The target was a PIN domain-containing protein from Bacteroidales.

Target sequence: MTTDVDSLNRDVLSLLEEPDALLYMSAESVRELIVAYRNKGLCSKRWKSIEEMVVAIENDFYVKILPLKKEHMKTYAKMEMNEAQGHKDSSDHVIIAHAITEHLPLISSDTRFEFYRNQGLDLIFNRK

Starting minibinder sequence: VPPPPKKYFIEDFSKGRPGFADVMQVKAETATEEEVRAVRAAPPDTVAGRRLVRRLMRRALRLL

Predicted starting complex, target first:
């Protein structure tokens, strides 16, 4: 399945080759990962628990987890959602609000995120 | 004055295609004990540490 890597994430590959860049993720993305790992029943020989996976995000992958605070919720509360393209994923909405509030470029491959640019999202679109 | 480092927010963790979660999983399963110790021994938030981590993540990505 090596072709999927080449076709899917060219901009992510560039980020992995740029050691000066700092990488962040929302605590909401961590919540989604926790749910996914619970559903898979996932334990690797490296991670004996989901908690160890969460700790590894920062310690082993150097991706900083940003907390959700009331200012992020204020942004979320006033956001207009992309109903025309059926963008109903509330986790996505929270993550977008988080990125807008922090003024951080958000890397995503979801075309529905283009809608949020005029609300302050700095979108780096990963793939057409 | 050097420019500040670029900062990026990553969303592609759960969209049903290979993403950062899949790379993290493969790196966790394939890293040697020596590599894990080297990552943990590196000073936090340093270019050297990030270079090592990203090299291991690139290796993991190629295995997907």
């Amino acid at each position: 399945m090596t072709t999927d890597v080449d076709s899917l994430n060219r901009d992510v590959l560039s980020l992995l080759e740029e050691p000066d860049a700092l990488l962040y993720m929302s605590a909401e993305s961590v919540r989604e990962l926790i749910v996914a790992y619970r559903n898979k029943g996932l334990c690797s020989k490296r991670w004996k628990s989901i908690e160890e996976m969460v700790v590894a995000i920062e310690n082993d992958f150097y991706v900083k987890i940003l907390p959700l605070k009331k200012e992020h919720m204020k942004t979320y509360a006033k956001m207009e959602m992309n109903e025309a393209q059926g963008h109903k994923d509330s986790s996505d909405h929270v993550i977008i609000a988080h990125a807008i509030t922090e003024h951080l470029p958000l890397i995503s491959s979801d075309t529905r995120f283009e809608f949020y640019r005029n609300q302050g999202l700095d979108l780096i679109f990963n793939r057409k | 004055v050097p420019p500040p480092p670029k900062k990026y927010f990553i969303e592609d963790f759960s969209k049903g295609r290979p993403g950062f979660a899949d790379v993290m999983q493969v790196k966790a399963e394939t890293a040697t004990e020596e590599e894990v110790r080297a990552v943990r021994a590196a000073p936090p938030d340093t270019v050297a540490g990030r270079r090592l981590v990203r090299r291991l993540m690139r290796r993991a990505l190629r295995l997907l």

Every structure and every effect on binding described here was computed, not measured in an experiment.

The first candidate was K6R + L61A, and the predicted verdict was an improved binder. The binder's Lys6, just ahead of its strand, had made only a backbone hydrogen bond with target Leu22. Arg6 kept that bond and added a salt bridge to target Glu18, while Ala61, in the binder's third helix, gave up the leucine's contact with target Leu13. The new charge pair plausibly outweighed that loss, though neither substitution was tested alone. This candidate became the reference, the design on which further substitutions were made.

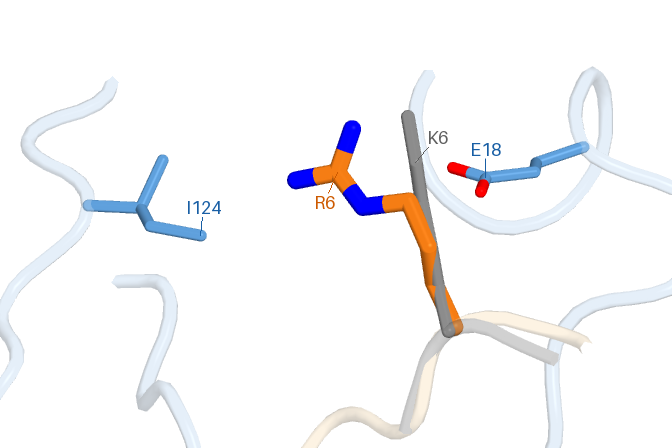
K6R beside target Glu18 and Ile124, with the old side chain in gray, the new one in orange and target residues in blue. These views use one predicted model apiece and draw its polar contacts as dashes; some don't hold up in repeat predictions, and the text doesn't count them.

What R17D + E33D did to predicted binding, relative to the reference, was essentially nothing. The binder's loop residue Arg17 had only grazed target Leu8, and Asp17 found no lasting partner. In the binder's second helix, Asp33 preserved the salt bridge that Glu33 had made with target Arg46, suggesting that either acid could serve there. The reference was unchanged.

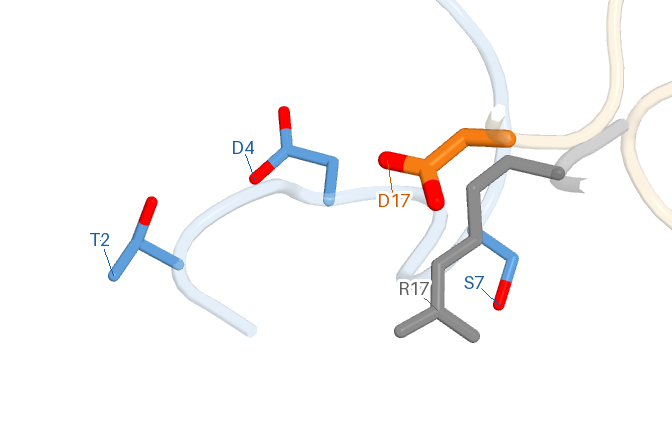
R17D with target Thr2, Asp4 and Ser7.

The computed binding call for F9Y + V39P was a large loss. Phe9, on the binder's strand, had occupied a mostly hydrophobic pocket that included target Tyr24, Ala99, Leu104 and Leu106. Val39, in the binder's second helix, had rested against target Asp60 and Tyr62. The candidate could not be placed reliably on the target, leaving no new contacts to inspect. A buried hydroxyl or a helix distorted by proline could each have been responsible, and both substitutions were dropped.

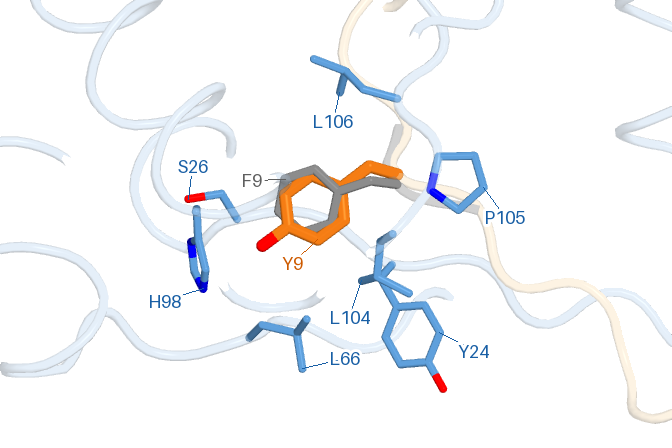
F9Y among target Tyr24, Ser26, Leu66, His98, Leu104 and Leu106.

With D12P, the binder was predicted to grip the target far better. Asp12, in the loop after the binder's strand, had scarcely reached target Leu33, whereas Pro12 sat against both Ser29 and Leu33. Nearby, binder Phe13 gained contact with target Glu32 and Leu33, and binder Phe9 recovered a backbone hydrogen bond with target Ile107. Proline probably suited this patch better than a charged group and may also have stiffened the loop in a useful shape. This candidate became the reference.

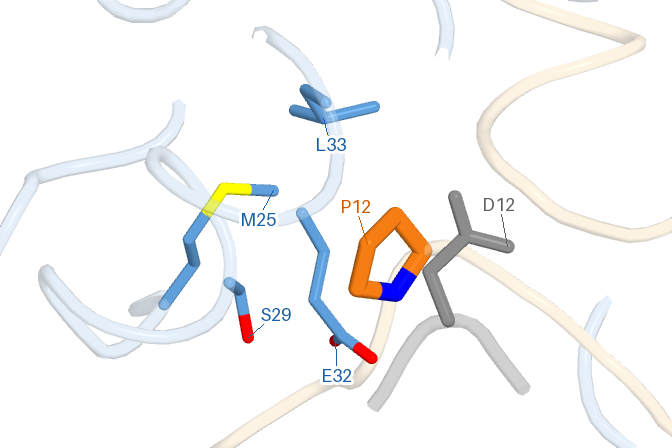
D12P with target Met25, Ser29, Glu32 and Leu33.

For A28L + V47A, binding was expected to fall. In the binder's first helix, Leu28 retained the alanine's contacts with target Arg46 and Trp47 and also reached Ser44 and Phe61. Binder position 47 only brushed target Asp20 with either side chain. However, the binder loop spanning Ser14 to Pro18 lost contacts with target Leu8 and Asn9, so the extra bulk may have shifted the binder's seating. The pair was not kept.

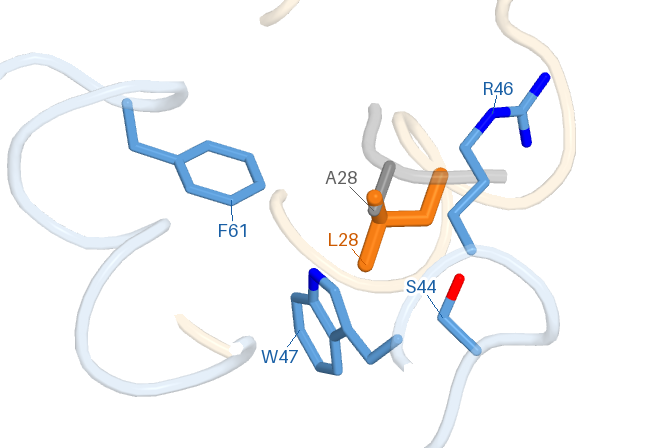
A28L with target Ser44, Arg46, Trp47 and Phe61.

Adding I10M + M57Q made modelled binding weaker. On the binder's strand, Met10 kept the backbone bond to target Tyr24 and the contact with Val63, but traded Met25 for Leu15 and Leu23. In the binder's third helix, Gln57 stayed against target Leu16 and Phe61 and added a hydrogen bond to the latter's backbone. Placing a polar amide on that greasy surface, or losing a strand-favoring isoleucine, may have cost more than the bond returned. The reference stood.

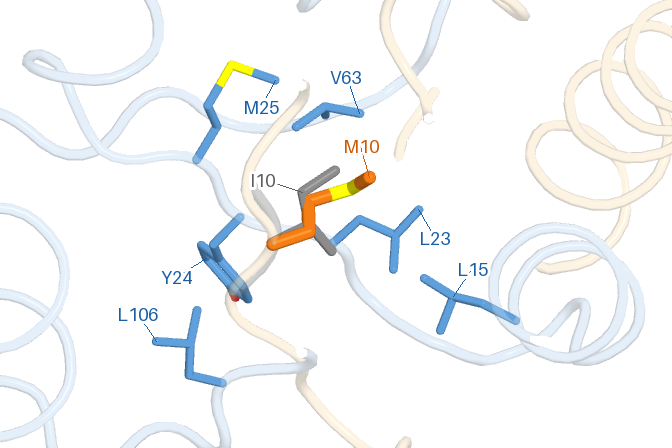
I10M with target Leu15, Leu23, Tyr24, Met25 and Val63.

Next came E11I + V23F, and the predicted verdict was a greatly impaired binder. The binder's Glu11 had lain near the like-charged target Asp92 but hydrogen-bonded to Ser108. Ile11 exchanged both interactions for hydrophobic contact with target Ile95 and Leu106. In the binder's first helix, Phe23 met target Val12 instead of Leu8 and Leu16, and binder Pro18 lost its backbone bond to target Asn9. The lost hydrogen bonds or crowding by the ring could explain the result. Neither substitution was retained.

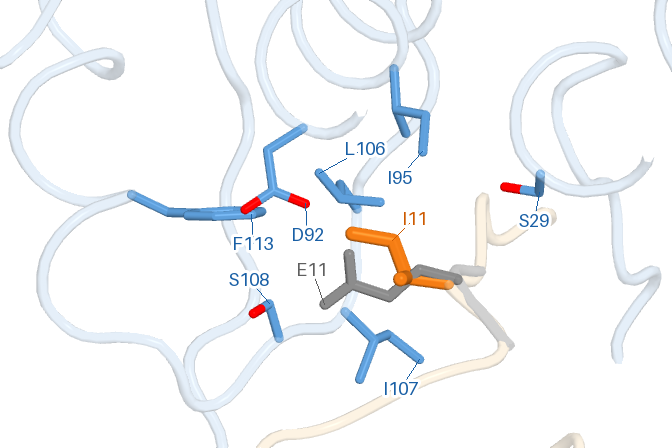
E11I with target Asp92, Ile95, Leu106, Ser108 and Phe113.

What V53W did to predicted binding was reduce it sharply. Val53, in the binder's third helix, had nestled against target Phe61 and Tyr62, but Trp53 touched only Tyr62. Farther away, binder Phe20 left target Val12 for Met25 and Phe61, and binder Ser14 and Pro18 lost their hold on target Asn9. The indole was probably too large for the site and displaced other parts of the interface. Valine stayed in the reference.

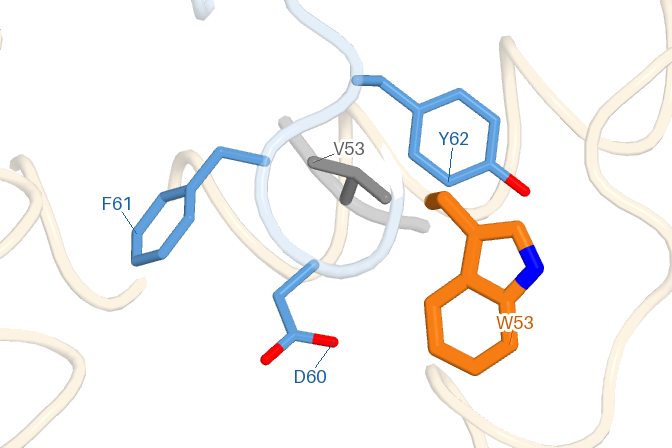
V53W with target Asp60, Phe61 and Tyr62.

For F9Y + L64E, the computed call was a heavy loss. The binder's terminal Leu64 had made only glancing contact with target Ser7 and Leu8, whereas its Phe9 had been well enclosed. No trustworthy bound arrangement emerged, and the pair was discarded. Two candidates sharing Tyr9 had now fared alike, which suggested that the pocket tolerated the hydroxyl poorly, although F9Y was never isolated.

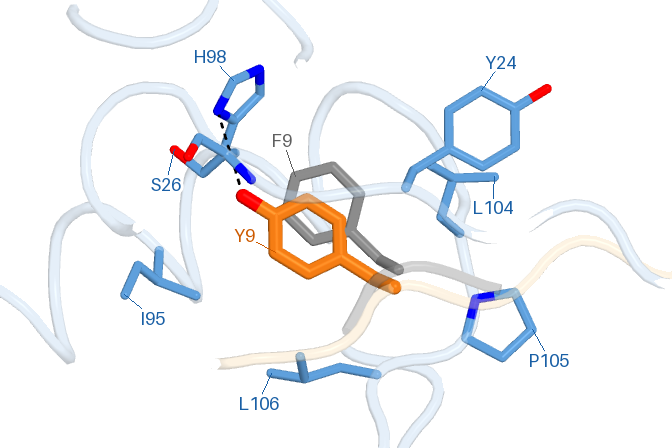
F9Y with target Tyr24, Ser26, Ile95, His98, Leu104 and Leu106.

With E33S + P43I, the binder's predicted grip was far worse. Serine removed the charge through which binder Glu33 had paired with target Arg46. Isoleucine replaced a binder loop proline that only skimmed target Tyr62. The modelled complex was too uncertain to read. Losing the salt bridge was a plausible cause, consistent with the earlier tolerance of Asp33, but an effect of isoleucine on the loop could not be excluded. The reference was retained.

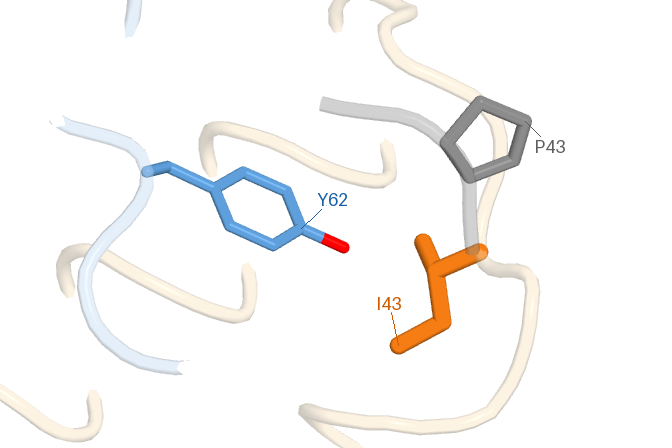
P43I near target Tyr62, with the variant laid onto the earlier design's pose.

For K7H + R50Y, the expectation was that binding would fall. On the binder's strand, Lys7 had lain across target Leu22, Tyr24 and Leu104; His7 gained a hydrogen bond to Tyr24 but no longer reached Leu104. In the binder's third helix, Tyr50 added contact with target Tyr62 while losing the arginine's hydrogen bond to the backbone of Asp20. Long, flexible side chains may have fitted these sites better than rings. Neither substitution went forward.

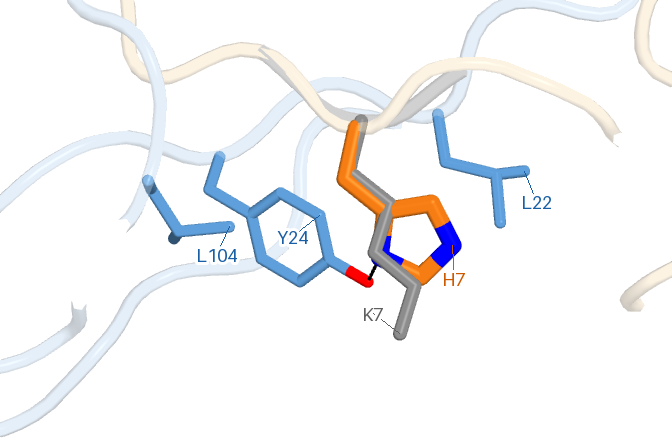
K7H with target Leu22, Tyr24 and Leu104.

Adding P18L + L64P was predicted to make binding much weaker. The binder's Pro18 had sat against target Ser7 and Leu8 and shared a backbone hydrogen bond with Asn9. Leu18 lost all of this and merely grazed target Val12. At the binder's end, Pro64 gave up contacts that were already faint. Disruption of the loop around position 18 seemed the likelier cause, though the two were not separated. The pair was set aside.

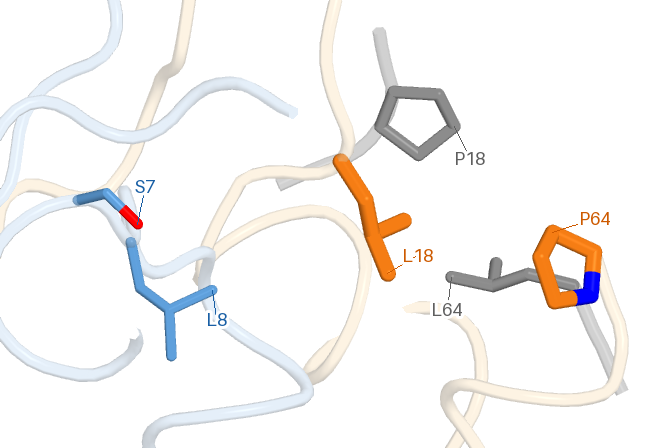
P18L + L64P with target Ser7 and Leu8.

The A31D candidate received the predicted verdict of an equivalent binder. Ala31, in the loop between the binder's first two helices, had hydrogen-bonded to target Arg46 through its backbone, and Asp31 did the same. No salt bridge appeared despite the neighboring positive charge, which probably explains why the acid added nothing. The reference kept alanine.

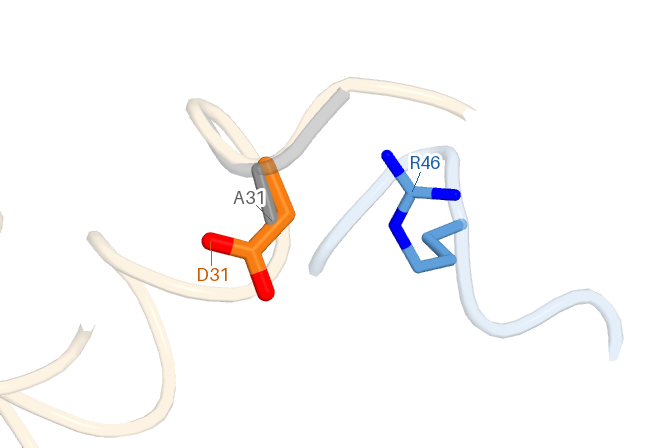
A31D beside target Arg46.

The effect of F13I + R54H on modelled binding was to reduce it. In the loop after the binder's strand, Ile13 still touched target Glu32 and Leu33 but fell short of Ala36. In the binder's third helix, Arg54 had lain against target Pro19 and Leu23 and hydrogen-bonded to the backbone of Ala21. His54 instead touched target Leu16 and Ala21 and bonded to the backbones of Glu18 and Pro19. Shorter reach at either position may have mattered, and neither substitution was kept.

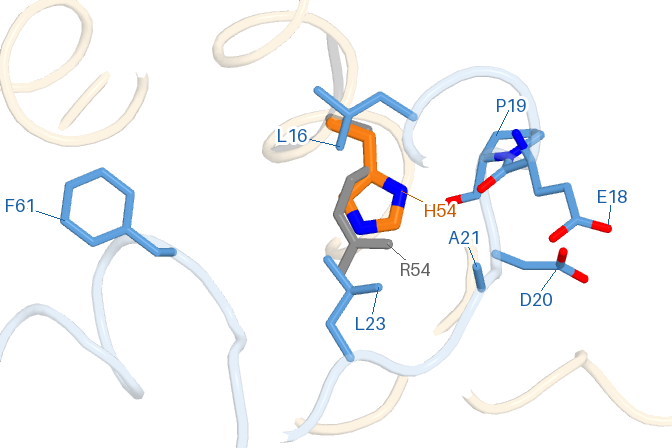
R54H with target Leu16, Glu18, Pro19, Ala21 and Leu23.

The predicted binding call for M24R + K27A was a loss. Both positions lay in the binder's first helix, facing target Phe61. Arg24 kept that contact and also reached target Trp47 and Met53, but brought a charge into hydrophobic surroundings. Ala27 lost the lysine's hydrogen bond to the backbone of target Asp60 and most of its contact with Phe61. Either change could have been costly, and the reference remained as it was.

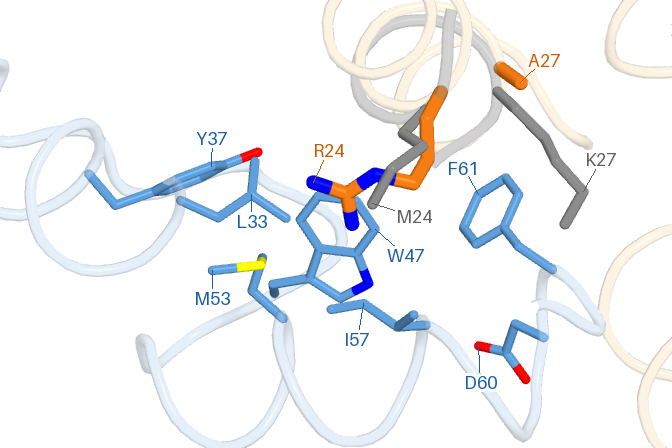
M24R + K27A with target Trp47, Met53, Ile57, Asp60 and Phe61.

With K7Y + I10S, the binder was expected to hold the target far less well. Binder Tyr7 left the lysine's site and took on contacts previously made by binder Tyr8, including target Leu15 and the backbone bonds to Leu22 and Tyr24. Binder Ser10 lost the isoleucine's contacts with target Tyr24, Met25 and Val63 and met Leu106 and Ile107 instead. The strand appeared to have slipped by one residue, which would put a small polar serine near the pocket suited to binder Phe9. The candidate was dropped.

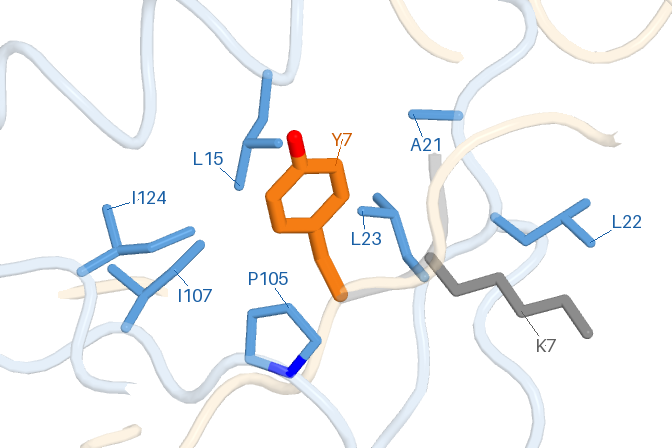
K7Y with target Leu15, Ala21, Leu22, Ile107 and Ile124.

For F9L + P43D, binding was predicted to rise. Binder Leu9 no longer reached target Ser26, Leu66, Ile95 or His98, but kept Tyr24, Met25, Ala99, Leu104 and Leu106, along with the backbone bonds to Pro105 and Ile107. Binder Asp43, like the proline before it, only brushed target Tyr62. These contacts did not explain the gain. Leucine may have fitted with less strain, or aspartate may have suited the loop. Both substitutions were carried forward.

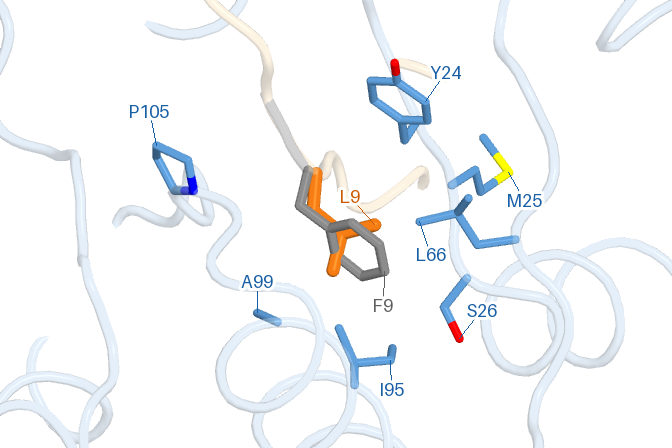
F9L with target Tyr24, Met25, Leu66, Ile95, Ala99 and Pro105.

That candidate was the best overall. It carried K6R + F9L + D12P + P43D + L61A and was predicted to bind far better than the starting design, with a confidently modelled interface.

Final sequence: VPPPPRKYLIEPFSKGRPGFADVMQVKAETATEEEVRAVRAADPDTVAGRRLVRRLMRRAARLL

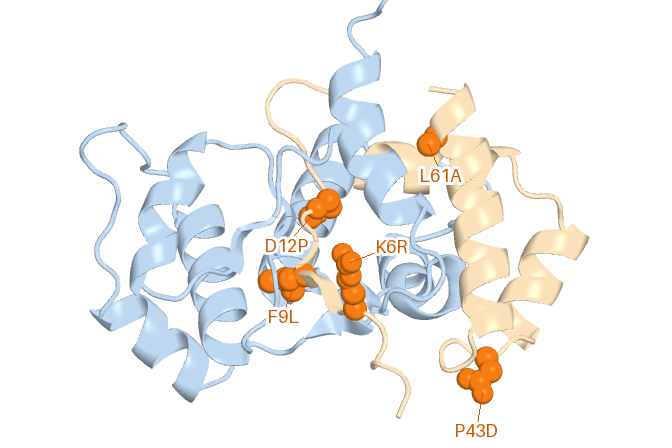
The whole final complex, with the target in pale blue, the binder in pale orange and the side chains that differ from the start as orange spheres.

The predictions favored a binder whose strand was held in register by backbone bonds to target Leu22, Tyr24, Pro105 and Ile107. Along it, the preferred binder residues were a long Lys7, an aromatic Tyr8, a nonpolar Leu9 and a branched Ile10, preceded by Arg6 to pair with target Glu18. The clearest single gain came from binder Pro12 against target Ser29 and Leu33, and the best design kept Phe13 and Pro18 in the same loop.

In the binder's helices, the predictions favored hydrophobic Met24, Val53 and Met57 around target Phe61, Lys27 reaching the backbone of target Asp60, and an acid at position 33 for target Arg46. Binder Arg50 and Arg54 supplied hydrogen bonds to the target backbone from Pro19 to Ala21.

The clearest thing to avoid was a bulky tryptophan at binder position 53. Less certainly, because they came in pairs, the predictions also disfavored tyrosine at 9, rings at 7, added bulk at 23 or 28, polar or charged groups at 10, 24 or 57, and removal of Pro18 or the acid at 33. Across the series, a side chain that touched more of the target often failed to improve predicted binding, so each new contact had to be weighed against what was lost elsewhere.